Biochemist: The target is uracil-DNA glycosylase from unclassified Halobacteriales, possibly one domain of it.

Target sequence: MRAPGEPAVYGYGDANADFHVVGADAETHGGAETGVPFTDSLVGRRIQAVLHAVGFAAEPYSNAPGLSNCYLSYLRLSPGDPADLERYVDAEIRAINAHILLPVGDDALSYVLEEFTTRARKLPHDAARLHADEVRGRGFLVVPVADPADWTDDDEAALLDRLESILDGDYRQTKGVATRIG

Starting minibinder: MSEEEREARAEIRKLARKVYEFFIFLLPLSRSGLSKEEVREIVREAVELIRKAARVGPSSDVESLRKLAAEMKEFLARHAINLSRAFARRR

Here is the predicted structure of the unmutated complex.
Amino acid sequence: MRAPGEPAVYGYGDANADFHVVGADAETHGGAETGVPFTDSLVGRRIQAVLHAVGFAAEPYSNAPGLSNCYLSYLRLSPGDPADLERYVDAEIRAINAHILLPVGDDALSYVLEEFTTRARKLPHDAARLHADEVRGRGFLVVPVADPADWTDDDEAALLDRLESILDGDYRQTKGVATRIG
Amino acid sequence: MSEEEREARAEIRKLARKVYEFFIFLLPLSRSGLSKEEVREIVREAVELIRKAARVGPSSDVESLRKLAAEMKEFLARHAINLSRAFARRR
Repeated sequence: MRAPGEPAVYGYGDANADFHVVGADAETHGGAETGVPFTDSLVGRRIQAVLHAVGFAAEPYSNAPGLSNCYLSYLRLSPGDPADLERYVDAEIRAINAHILLPVGDDALSYVLEEFTTRARKLPHDAARLHADEVRGRGFLVVPVADPADWTDDDEAALLDRLESILDGDYRQTKGVATRIG
Repeated sequence: MSEEEREARAEIRKLARKVYEFFIFLLPLSRSGLSKEEVREIVREAVELIRKAARVGPSSDVESLRKLAAEMKEFLARHAINLSRAFARRR
């Protein structure tokens, strides 16, 4: 098994989170210098602003955010062989065991659709097209997120509305059962 | 940066990798011997250690780095039996 290169960007946040955000890697979504996913980048600022607005982050942006009910991680920990690193992602998702998975961008979306849903062949692997939708998964509700580098104002608002709708509902009652609130 | 500081930082990176691999890869293989609450506590501790490692900055002194390394080594030592069980079950 090939080890991640150095420095690796490991998962970060609340180990008891109900919401788990999965990005691609530090090159795409930031954090190579900080060691924290979704930091030191426009993508990071945009994701964290939404997390703050729904009460998951203590402030609008930080290189070391104080997270509550949210865990952040990447599909690829470092620029290494992706085949070995995908086993790390599967183990991490199972260990955190959140209720809601939020794959950010096409790569993370494709992984989650293939590994955690029965819908991979029926849905486009296009995060922009599925942005802020609810996709029923195997043990998770999946909420795809368009790559924040390409967000319009409508994209931020749609994601915020979706998350608030989920939080107003009863998303904790049954693990892996999709909830549609509003 | 001194040689001593460089070596301490390299050790933190190695230990962070081991803590991460333990909690996400090896711990789930040994989970049947632990309660759900025990697993949550181990994961919480591992994530906190990784968070501390990520906050190591240019101003961290060697003593602080060695203290963190000791915490990480202690974590891995406390859970050595789970690592042993995980390896035995991988076959």

Structural biologist: Every structure and binding outcome here is computed, not measured.

Biochemist: Binder Tyr20 contacts target Tyr10, Leu77 and Tyr88, and hydrogen-bonds to Glu92. How does p.Tyr20Leu affect recognition?

Structural biologist: Predicted recognition suffers badly, and no reliable pose emerges. Leucine probably cannot replace the ring's broad surface, and it has no hydroxyl.

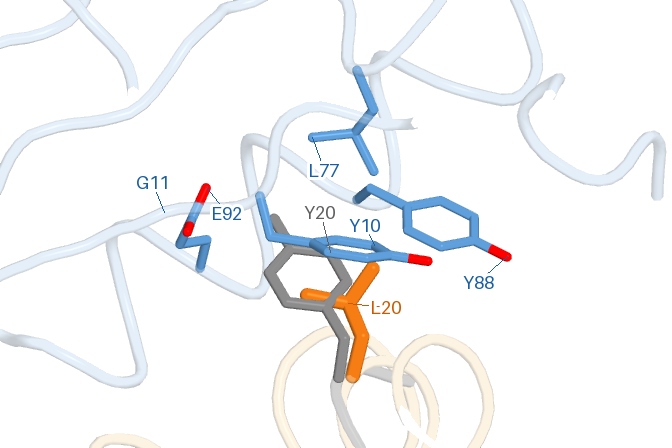
p.Tyr20Leu (old side chain gray, new orange) overlaid on the earlier pose, with target Tyr10, Leu77, Tyr88 and Glu92 in blue. The close-ups each come from a single predicted structure, whose polar contacts are dashed; the text goes by what most predictions agree on, which may be fewer bonds.

Biochemist: Binder Arg44 grazes target Ala15 and Asn16. Does p.Arg44Leu bind more tightly than the parent sequence?

Structural biologist: No, predicted binding is essentially unchanged. Leucine makes no lasting contact, and the pose shifts, pairing binder Arg40 with target Asp14. Arg44 seems dispensable.

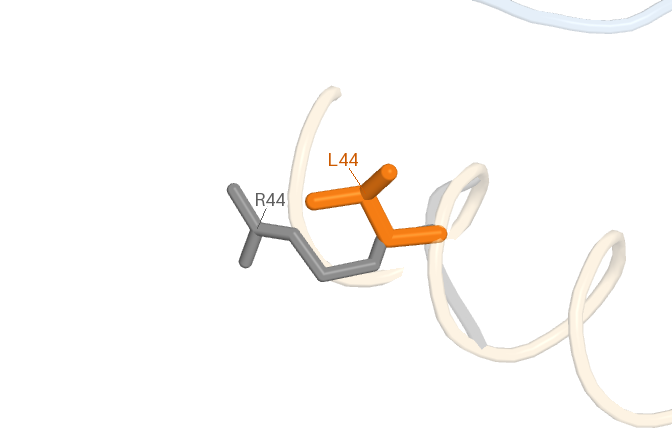
p.Arg44Leu, with no target residue close enough to draw.

Biochemist: Back at the binder's Tyr20, with its aromatic neighbours and hydrogen bond, is p.Tyr20His bad news?

Structural biologist: Yes, predicted binding drops sharply, with no trustworthy pose. Histidine is aromatic and polar but, like leucine, shorter than tyrosine, so reach probably matters.

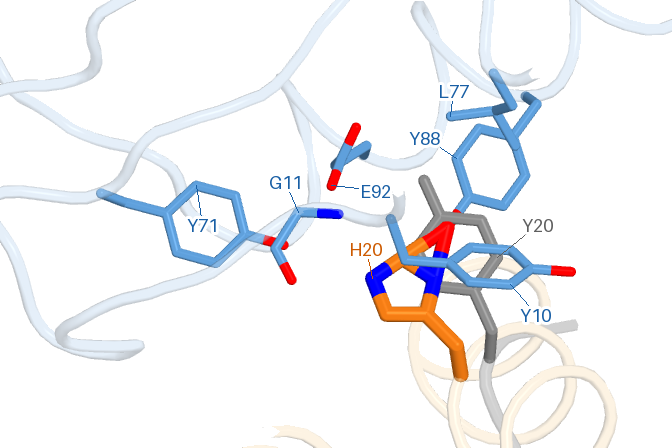
p.Tyr20His with target Tyr10, Leu77, Tyr88 and Glu92.

Biochemist: Binder Val43 brushes target Ala15 and Ile96. What does p.Val43Tyr do to binding strength?

Structural biologist: Predicted strength is about the same. Tyrosine rests against target Ala15, so there is apparently room for bulk but little reward.

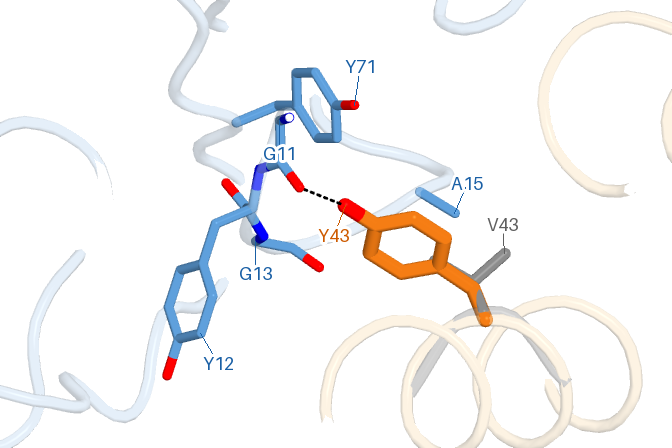
p.Val43Tyr with target Tyr12, Ala15 and Tyr71.

Biochemist: Binder Arg40 just reaches target Asn16. How does recognition respond to p.Arg40Leu?

Structural biologist: It looks much the same in the prediction. Leucine meets target Glu92, but in a different pose, so this is not simply an added contact.

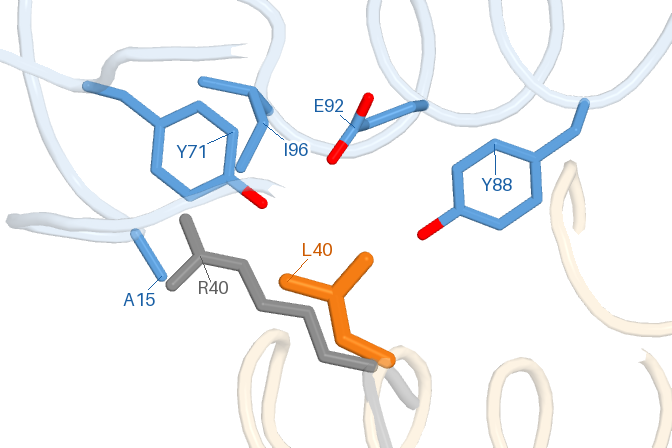
p.Arg40Leu with target Tyr88, Glu92 and Ile96.

Biochemist: Binder Glu21 lies against target Tyr88 and hydrogen-bonds to it. Does p.Glu21His tighten binding?

Structural biologist: No, predicted binding is far weaker, and the placement becomes uncertain. Glutamate's carboxylate may suit the tyrosine hydroxyl better than a histidine ring does.

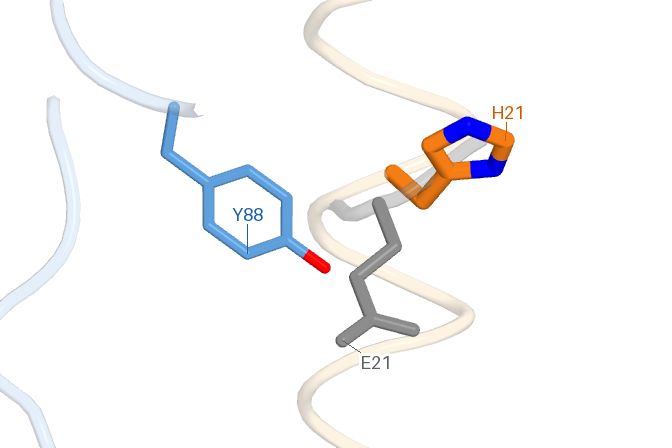
p.Glu21His with target Tyr88.

Biochemist: Binder Phe25 touches target Met1. Does p.Phe25Trp spell trouble?

Structural biologist: No, the prediction is neutral. Tryptophan lies on target Arg87 and Tyr88, while binder Arg55 leaves target Ala64. The larger ring seems merely tolerated.

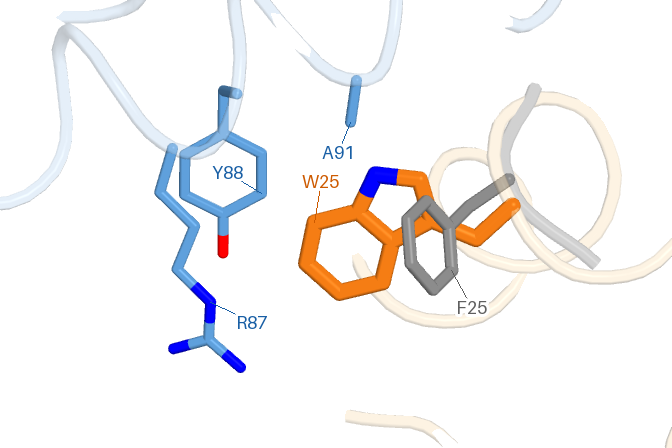
p.Phe25Trp with target Arg87, Tyr88 and Ala91.

Biochemist: Binder Phe23 skims target Tyr71 and Ala95. What is the impact of p.Phe23Arg?

Structural biologist: Predicted binding strength decreases, and no pose is dependable. A flexible, charged side chain probably suits this largely nonpolar patch less well than a ring.

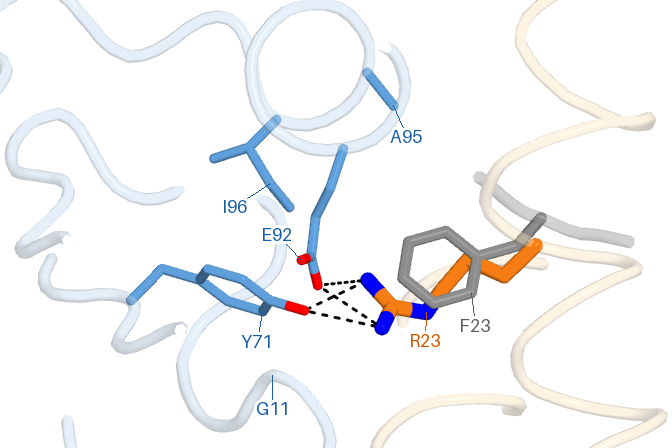
p.Phe23Arg with target Tyr71, Ala95 and Ile96.

Biochemist: Binder Ala54 lightly touches the target loop at Thr34, Gly35 and Val36. What happens to recognition with p.Ala54Thr?

Structural biologist: Predicted recognition improves, and this becomes the parent sequence. Threonine settles against target Gly35, though binder Phe25 leaves target Met1. The extra bulk plausibly fills space beside the glycine, which has no side chain.

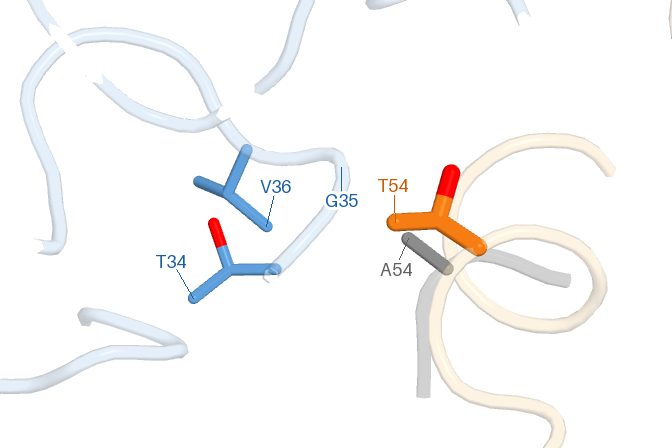
p.Ala54Thr with target Thr34, Gly35 and Val36.

Biochemist: Binder Phe23 now sits on target Ala95 and Ile96. Is p.Phe23Leu a tighter binder?

Structural biologist: No, it is predicted to be much weaker, without a credible pose. Since arginine also loses ground, the position seems to need phenylalanine's size and flat shape, beyond hydrophobicity alone.

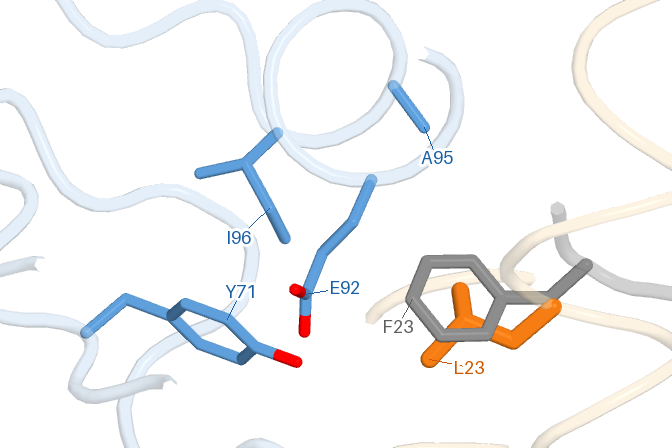
p.Phe23Leu with target Tyr71, Ala95 and Ile96.

Biochemist: Binder Arg17 forms a salt bridge with target Glu6 and a backbone hydrogen bond to Tyr10. Is p.Arg17Glu harmful?

Structural biologist: Yes, predicted binding suffers. The backbone bond survives but the salt bridge goes, presumably because the like charges now repel.

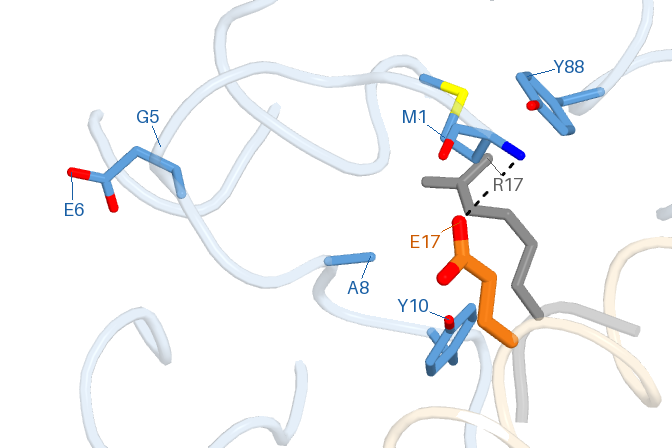
p.Arg17Glu with target Glu6, Tyr10 and Tyr88.

Biochemist: In this parent sequence, Phe25 rests on target Arg87 and Tyr88. How does p.Phe25Ser change binding strength?

Structural biologist: Predicted strength is essentially unaffected, although serine only grazes target Tyr88 and binder Tyr20 loses its packing against target Glu92. With tryptophan also neutral, position 25 looks permissive.

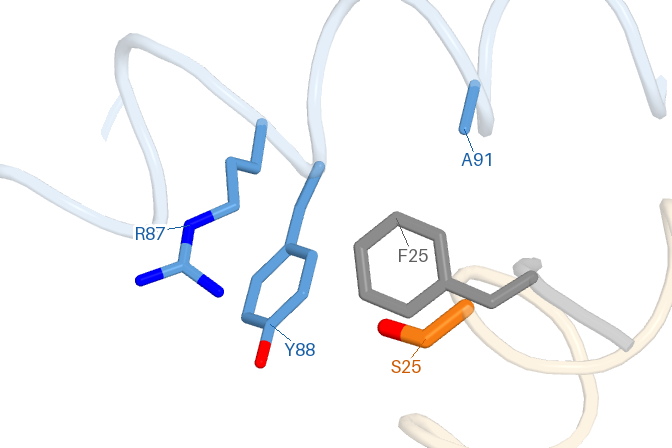
p.Phe25Ser with target Arg87, Tyr88 and Ala91.

Biochemist: Binder Leu27 has no consistent target contact. What does p.Leu27Ile mean for recognition?

Structural biologist: Predicted recognition improves greatly, giving a new parent sequence that keeps Thr54. Isoleucine itself only brushes target Arg94. However, binder Ala16 gains target Tyr10, binder Arg17 pairs with target Asp81, and binder Phe23 reaches target Ala91, while binder Ile24 and Phe25 shed contacts. Branching nearer the backbone may subtly reseat the first helix.

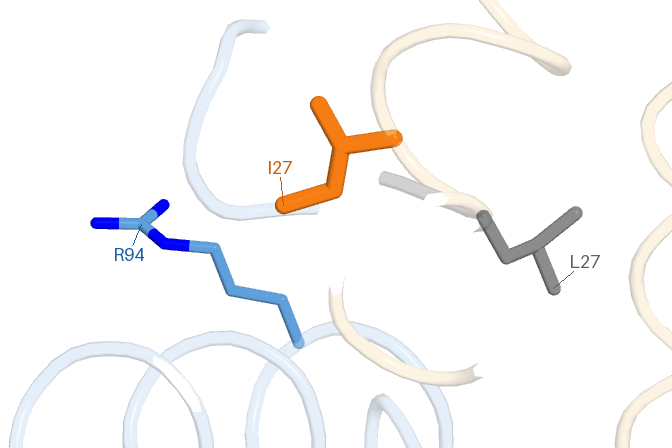
p.Leu27Ile with target Arg94.

Biochemist: Binder Ile50, in the second helix, leans on target Tyr10. Does p.Ile50Thr strengthen binding?

Structural biologist: No, predicted binding is far weaker. Threonine still touches that tyrosine, but the pose shifts and binder Arg17 loses its backbone bond to it. A smaller, more polar side chain probably supports the ring poorly.

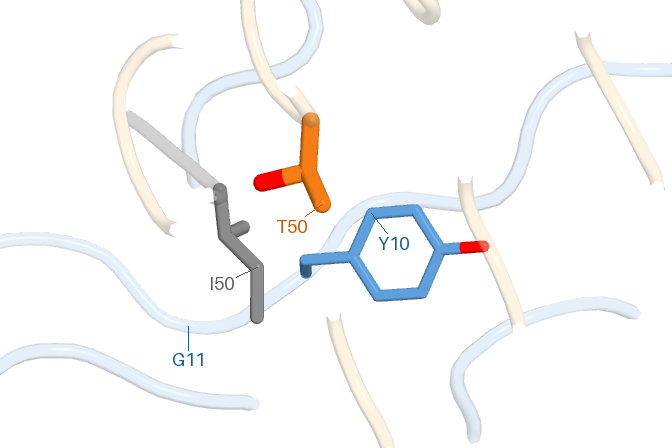
p.Ile50Thr with target Tyr10 and Gly11.

Biochemist: Binder Glu74, in the third helix, makes no regular target contact. Is p.Glu74Ala bad for binding?

Structural biologist: Yes, predicted binding falls steeply. Alanine makes no steady contact either, yet the pose shifts, separating binder Arg17 from target Asp81 and binder Phe23 from target Ala91 and Glu92. Direct contacts don't explain why.

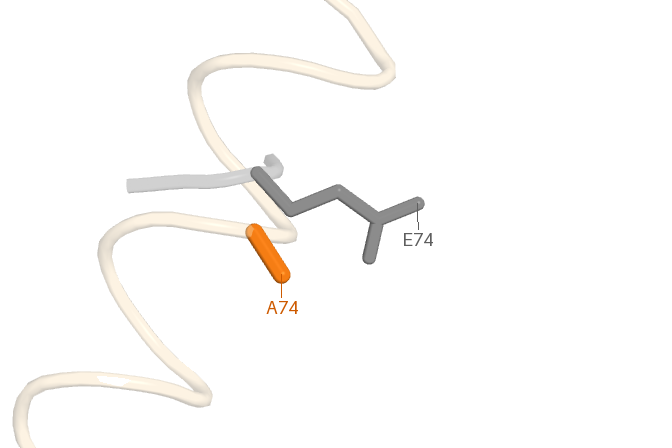
p.Glu74Ala, with no target residue within drawing range.

Biochemist: Binder Val47 nestles against target Ala15 and Tyr71. What effect does p.Val47Gln have?

Structural biologist: Predicted binding strength barely changes. In a shifted pose, glutamine contacts target Tyr12 and hydrogen-bonds to the Gly13 backbone, while binder Arg17 loses target Tyr10 and Asp81. Gains and losses apparently cancel.

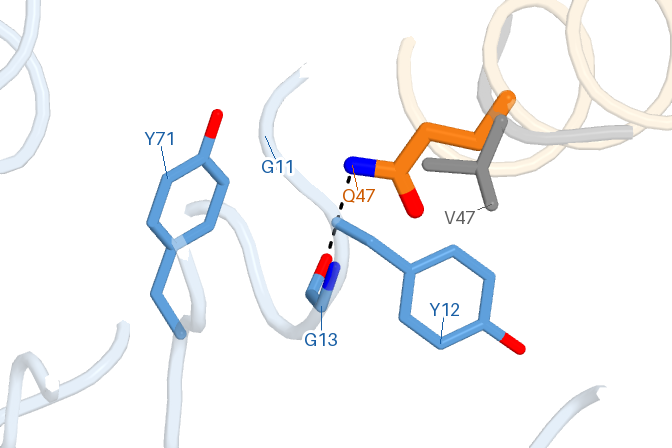
p.Val47Gln with target Tyr12, Gly13 and Tyr71.

Biochemist: Binder Gly57 lies in a loop, without stable target contact. How does p.Gly57Thr influence recognition?

Structural biologist: Predicted recognition suffers greatly. Threonine gains no steady contact, and binder Ala16, Arg17 and Phe23 lose the partners that came with Ile27. The loop may need glycine's flexibility, though the contacts cannot establish that.

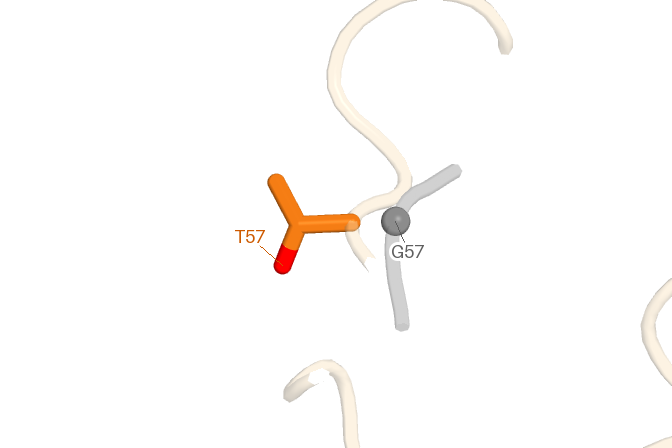
p.Gly57Thr, with no target residue near enough to show.

Biochemist: Binder Arg17 now pairs with target Asp81, alongside its backbone bond to Tyr10. Does p.Arg17Glu bind more tightly in this background?

Structural biologist: No, predicted binding is far weaker. Glutamate keeps the backbone bond and finds a salt bridge with target Arg2, but loses Asp81. Both rounds suggest that nearby acidic residues favor a positive charge.

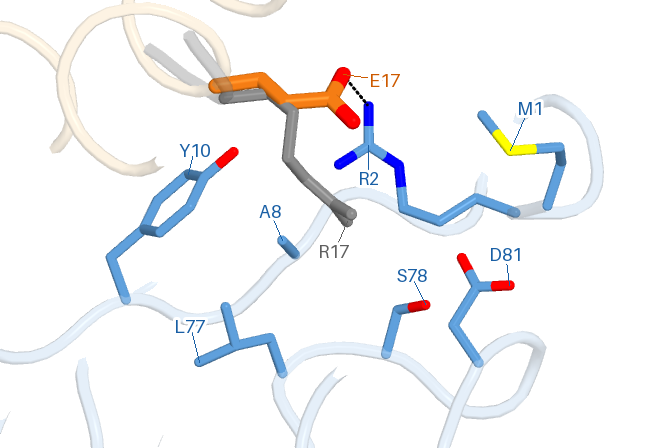
p.Arg17Glu with target Arg2, Tyr10 and Asp81.

Biochemist: Which design comes out best overall?

Structural biologist: It is p.Leu27Ile/p.Ala54Thr, predicted to bind far better than the start, with a confidently modelled interface.

Final sequence: MSEEEREARAEIRKLARKVYEFFIFLIPLSRSGLSKEEVREIVREAVELIRKATRVGPSSDVESLRKLAAEMKEFLARHAINLSRAFARRR

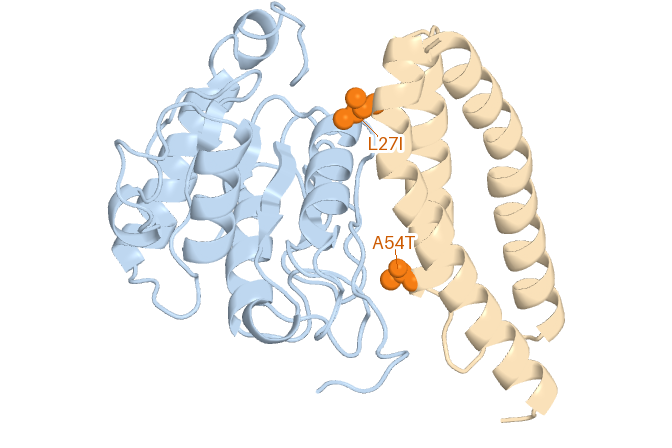
The final complex, with the target pale blue, the binder pale orange and the substituted side chains as orange spheres.

Biochemist: So what does this target want from a binder?

Structural biologist: The predictions favor an interface carried by the first two helices. On the first, they favor Tyr20 reaching among target Tyr10, Leu77, Tyr88 and Glu92, glutamate at 21 beside target Tyr88, and phenylalanine at 23 across target Ala91, Glu92 and Ala95. Position 17 prefers arginine facing target Asp81, and position 27 isoleucine over leucine. On the second, they favor hydrophobic Ile50 against target Tyr10 and threonine at 54 against target Gly35.

Binder positions 25, 40, 43, 44 and 47 tolerate the substitutions tried, without predicted gain. The predictions argue against shrinking Tyr20, Phe23 or Ile50, putting histidine at 21 or charge at 23, and reversing the charge at 17. They also favor keeping Gly57 and Glu74, although neither steadily touches the target.